# Minibinder variants against a Streptomyces recombinase-domain protein

The target is a resolvase/invertase-type recombinase catalytic domain-containing protein from Streptomyces.

Target sequence: MSPSTGQTSWMGQDNEVEAWMRGRTMRPVTNRGLYLRRKREQNNAVALETPVKRKRRIIAYALTEAGGQVNHTMAAVRHLIAEQGYDVVHELTDVHAPHTPLRRPGWAEARRLVGTGFADGIAALNREAVSLRDDEYEEELRWLGDRPALLLLVIHEAAA

Starting binder sequence: MESLRERFLRYQALAREYAERLARERFGLDPSAYTLDVLPVRWEPAADDPSDIIFQFYLMYMRGEEVLKGVPVQVHRDEPEIIAIDADARR

All structures and all changes in binding described here are computed predictions, and none has been checked by experiment.

## 1. A47E + M60F

Q: What does A47E + M60F do to the starting binder, the first parent?

A: The variant is a poorer predicted binder, and the parent stays. Binder A47 lies in a loop with no lasting target contact, while M60, on strand 2, rests against the target's helical residues H72 and A76. A rigid ring may fit there less well than flexible methionine. However, the variant cannot be placed reliably on the target, and the pair does not show which edit is responsible.

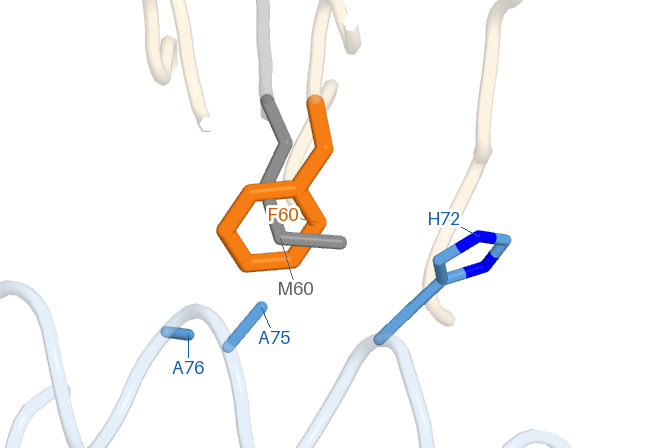
M60F is shown with the old side chain in gray, the new one in orange, and target H72, A75 and A76 in blue. Dashes in these pictures mark polar contacts in a single prediction; the description keeps to bonds found in a majority of the models.

## 2. V41M + A87I

Q: How does V41M + A87I compare with the parent?

A: It ranks far lower, so neither edit is kept. In the parent, V41 on strand 1 makes a hydrophobic contact with target I155, whereas the binder's loop residue A87 has no consistent partner. The longer methionine is therefore the likelier cause, though the edits come together and the modelled complex is too uncertain to confirm it.

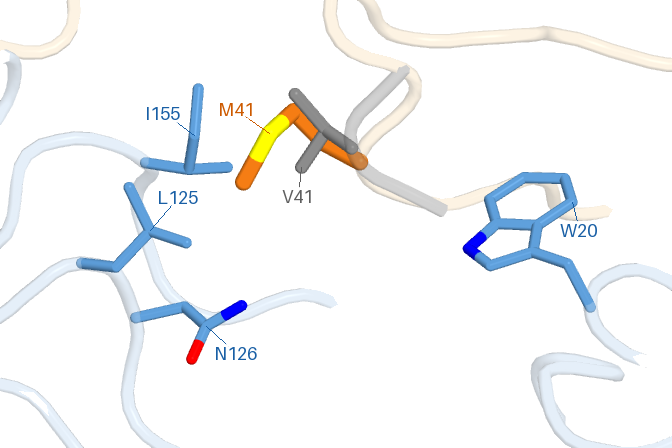
V41M appears with target W20, L125, N126 and I155.

## 3. A46Y + Q56Y

Q: What follows from introducing two tyrosines with A46Y + Q56Y?

A: The pair is predicted to be tolerated, ranking about level with the parent, and is not carried forward. Binder loop position 46 finds no regular partner with either side chain. On strand 2, Q56 only grazes target I155 and A159, while Y56 settles against I155. Elsewhere, hydrogen bonds form to target H156 and H79, and a contact with target E18 disappears. Added contacts need not improve a design.

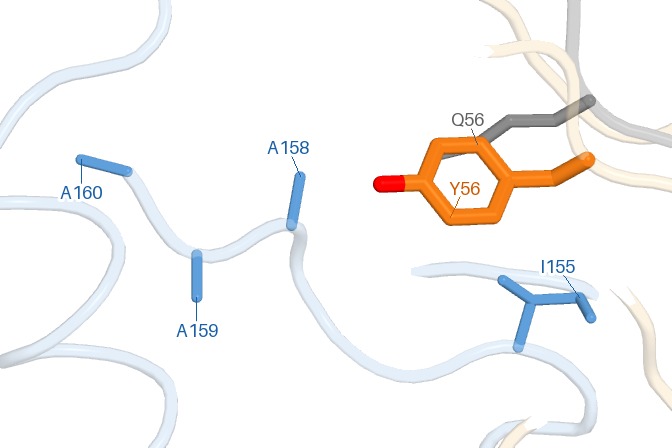
Q56Y is drawn beside target I155, A158, A159 and A160.

## 4. W43F + Y58V

Q: Where does a variant carrying W43F + Y58V rank?

A: It ranks lower, leaving the parent in place. Binder W43, on strand 1, lies against target W20 and M21 and hydrogen-bonds to the M21 backbone. Binder Y58, on strand 2, covers target A76 and V154. Both edits shrink a side chain, and phenylalanine lacks tryptophan's hydrogen-bond donor. With no dependable model of the new complex, the loss cannot be assigned to either edit from this variant alone.

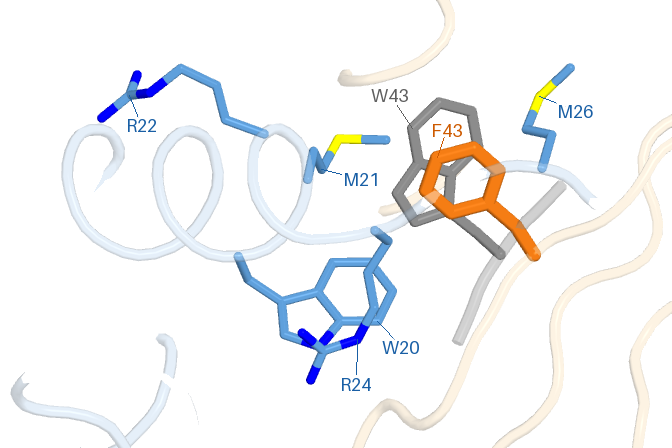
W43F is seen among target W20, M21, R24 and M26.

## 5. L39Q

Q: How does the binder respond to L39Q on strand 1?

A: This edit is predicted to be severely damaging and is dropped. Binder L39 presses against target H72. Glutamine is of similar size but ends in a polar amide, which is costly to bury without hydrogen-bond partners. The site probably needs a nonpolar side chain, although no clear binding arrangement emerges for the variant.

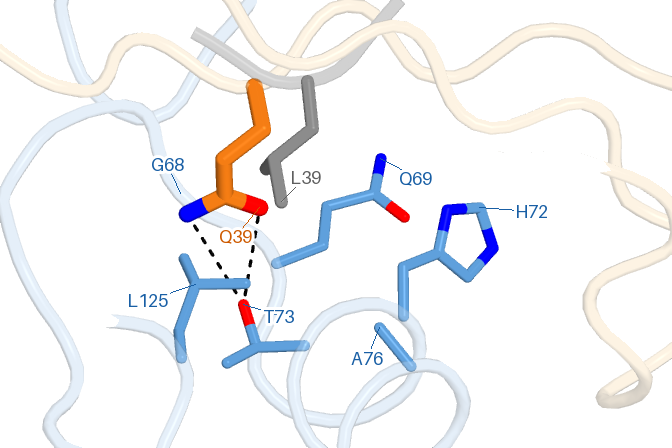
Target H72, T73, A76 and L125 accompany L39Q in this view.

## 6. D37T

Q: What is the effect of D37T, also on strand 1?

A: The variant is a far better predicted binder and becomes the parent. Binder D37 both touches target H72 and hydrogen-bonds to it, and T37 keeps only the packing. Nearby, binder L39 gains contact with target L125, and binder M60 with target A75. A like-charge approach between binder D86 and target E41 disappears, as does the packing of binder R5 against target E18.

Threonine is uncharged, and its branched side chain suits a strand. Those advantages plausibly outweigh the lost hydrogen bond, since an aspartate is hard to strip of water at an interface.

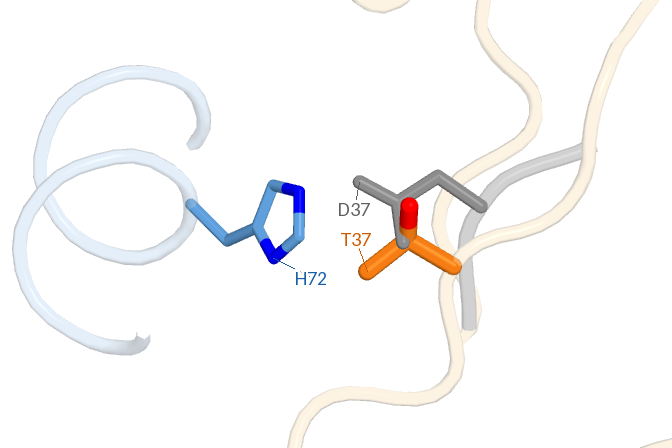
D37T is pictured next to target H72.

## 7. F55Y

Q: With T37 in place, what does F55Y do?

A: It ranks lower and is set aside. Binder F55, on strand 2, contacts target W20 and M21, but Y55 retains only M21. The binder also shifts, and its helix residue F8 loses contact with target M21. The added hydroxyl may be hard to accommodate in this nonpolar cluster.

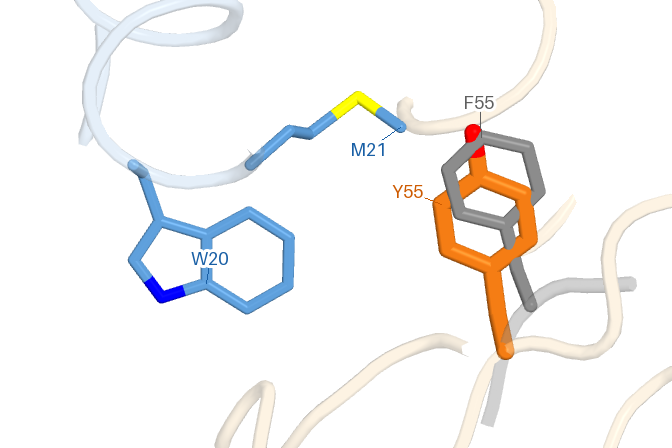
F55Y is shown with target W20 and M21.

## 8. L4I

Q: Does L4I, in the binder's helix 1, change the ranking?

A: The ranking is essentially unchanged, and the parent keeps L4. Both side chains lean on target M21, although the binder moves on the target. Leucine and isoleucine share their size and hydrophobic character, which appear to matter more here than where the chain branches.

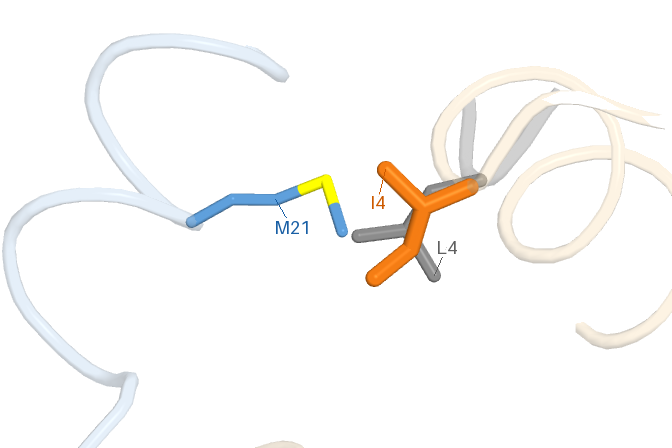
L4I appears alongside target M21.

## 9. W43H + V67I

Q: How does the combination W43H + V67I fare?

A: It gives a much poorer predicted binder and is discarded. In the parent, W43 contacts target W20, M21 and R24 and hydrogen-bonds to the M21 backbone. H43 touches only target M21 and M26 and lacks that bond. On binder strand 3, I67 reproduces valine's contacts with target A75 and H79. Suspicion thus falls on the smaller, more polar histidine, though it is not tested alone.

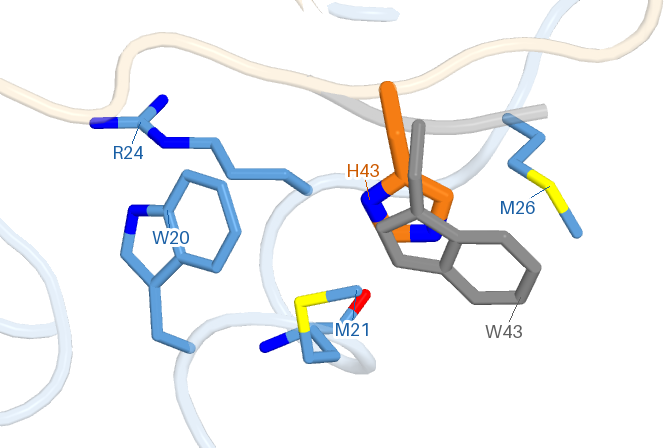
W43H is drawn with target W20, M21, R24 and M26.

## 10. V41R

Q: What happens when V41R places a positive charge on strand 1?

A: The variant ranks far lower, so valine stays. Binder V41 sits against target L125 and I155. R41 gives up both, instead touching and hydrogen-bonding to target H156 as the binder adopts a different placement. The new bonds apparently cannot replace the hydrophobic fit. Together with the variant containing V41M, this suggests a preference for a compact, nonpolar residue.

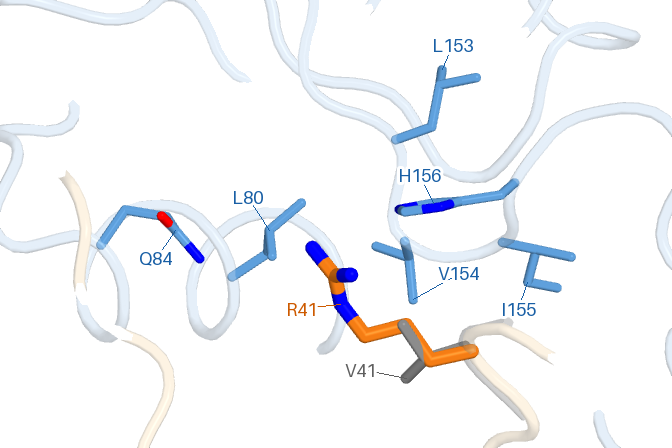
V41R is shown near target V154, I155 and H156, with the old binder superimposed on the new placement.

## 11. P40D + V67L

Q: How does P40D + V67L measure up to the parent?

A: The pair is predicted to be damaging, and neither edit is retained. Binder P40, on strand 1, contacts target W20 and Q69, whereas D40 meets target L125 and I155 and hydrogen-bonds to N126. Binder L67 keeps valine's contacts.

The binder shifts and makes new hydrogen bonds to the target backbone, but its T37, V41 and W43 lose target H72, I155 and W20, respectively. Replacing proline may displace strand 1, although a contribution from V67L cannot be excluded.

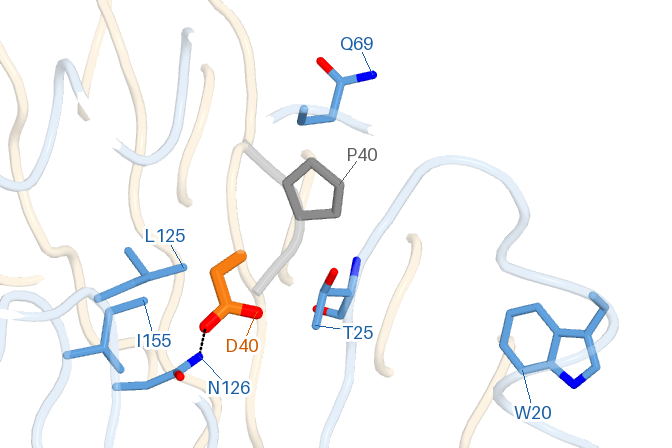
P40D is seen with target W20, Q69, L125, N126 and I155.

## 12. M60F

Q: What does M60F do on its own?

A: The result is a far poorer predicted binder, and M60 remains. In the parent, this methionine nestles against target H72, A75 and A76. The variant has no trustworthy bound structure to inspect, but this time the loss belongs to a single edit. A flexible chain can presumably follow the helix surface where a flat, rigid ring cannot.

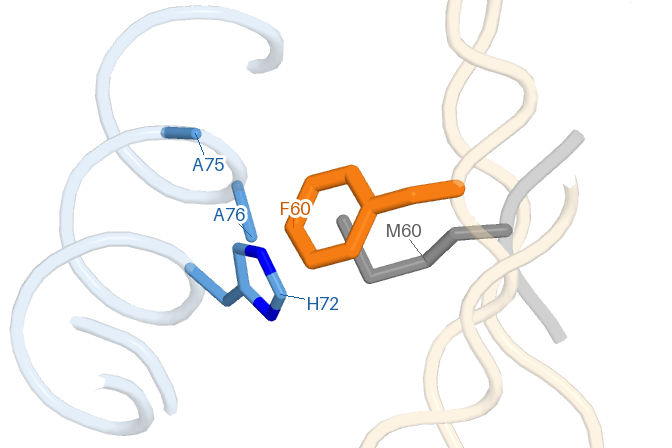
M60F is pictured beside target H72, A75 and A76.

## 13. R42T + E44Y

Q: What comes of replacing two charged strand 1 residues with R42T + E44Y?

A: The pair is predicted to be advantageous, and both edits join D37T in the new parent. Binder R42 forms a salt bridge with target E128, while T42 only brushes target W20, R24 and N126. Binder E44 skims the target loop from M26 to P28, and Y44 makes firmer contact with R27 there. Binder P72 also reaches target I155, while binder W43 loses target R24.

The gain may reflect better packing or the strand preference of both new residues. Neither edit can be credited separately, but the salt bridge appears dispensable.

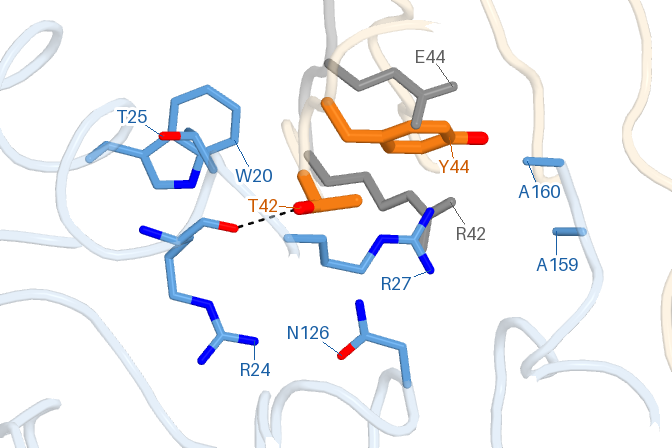
R42T + E44Y is drawn with target W20, R24, R27 and N126.

## 14. L68I

Q: Where does L68I, on strand 3, leave the design?

A: It ranks about the same and is not adopted. Either side chain makes only glancing contact with target H79, which may explain the indifference. Binder Y58 picks up target I155 and binder M62 picks up target H72, with no clear predicted benefit.

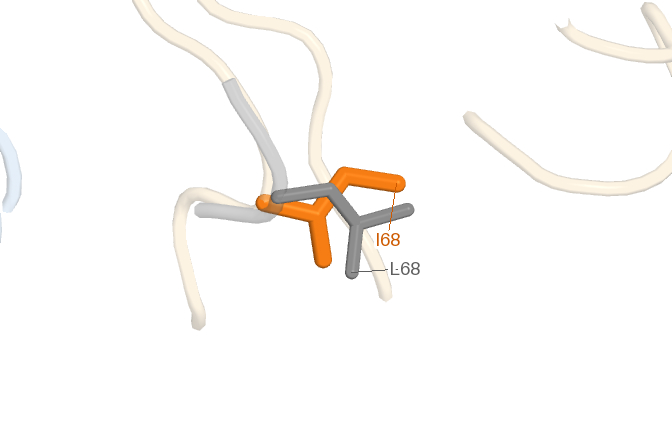
L68I is shown with no target residue near enough to draw.

## 15. M60W + R91K

Q: What is predicted for M60W + R91K?

A: The variant ranks far below the parent, which is retained. Binder R91 ends the chain and has no persistent target contact, and lysine preserves its charge. Tryptophan puts a bulky ring where binder M60 meets target H72, A75 and A76. The variant's placement is uncertain, but the M60F result makes crowding at this helix the likelier explanation.

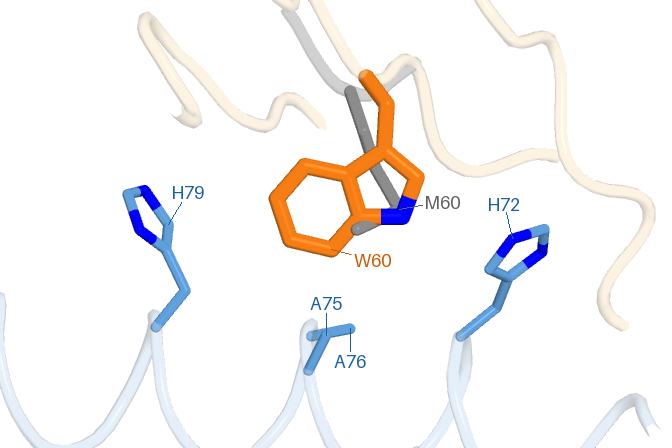
M60W appears with target H72, A75, A76 and H79.

## 16. W43F

Q: How does W43F alone affect the parent?

A: It yields a better predicted binder and is kept. Binder W43 contacts target W20, M21 and M26 in this parent, without its earlier backbone hydrogen bond. F43 holds all three and adds target R24. Binder L4 and R5 gain target M26 and M21, respectively, and binder T42 hydrogen-bonds to target E128. In exchange, binder Y44 loses target R27 and binder F55 loses target M21.

A smaller ring that remains hydrophobic, unlike histidine, may let its neighbors settle closer. The result also points to Y58V as the liability in variant 4, although the parents differ.

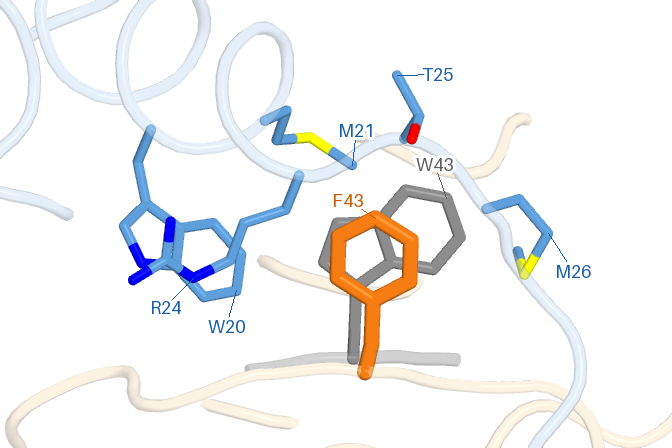
W43F is viewed with target W20, M21, R24, T25 and M26.

## The final design

The best design overall carries D37T + R42T + W43F + E44Y. It ranks far higher than the start, and its interface is predicted with confidence.

Final binder sequence: MESLRERFLRYQALAREYAERLARERFGLDPSAYTLTVLPVTFYPAADDPSDIIFQFYLMYMRGEEVLKGVPVQVHRDEPEIIAIDADARR

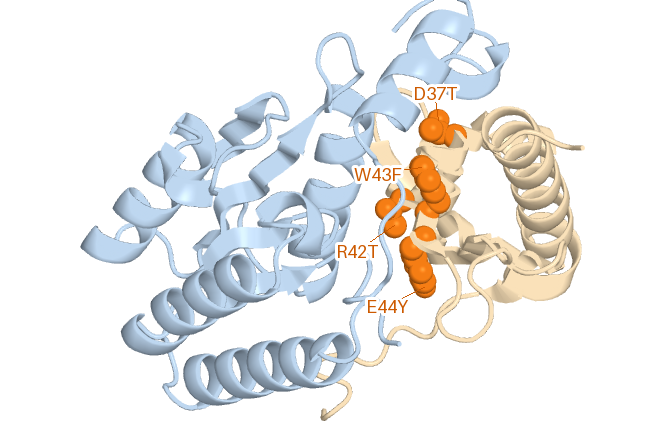
The whole final complex shows the target in pale blue, the binder in pale orange, and side chains that differ from the start as orange spheres.

## What this target wants from a binder

The predictions favor a largely uncharged strand 1. Against target H72, they prefer threonine to aspartate at binder position 37 and leucine to glutamine at 39. Binder P40 meets target W20, and compact V41 suits target L125 and I155. Binder T42 and Y44 are favored as a pair, ending up against target E128 and target V29 and A158, respectively.

The target patch around W20, M21 and M26 favors hydrophobic partners: phenylalanine at binder position 43, supported by F8 and by leucine or isoleucine at 4. Phenylalanine is also preferred to tyrosine at nearby binder position 55. Along the target helix from H72 to H79, the best model uses the binder's flexible M60, flanked by Y58 and V67.

The predictions argue against aromatic rings at binder position 60, long side chains at 41, and added polarity at 39 or 55. Histidine at 43, aspartate at 40 and valine at 58 also look unfavorable, though the evidence for each comes only from paired edits.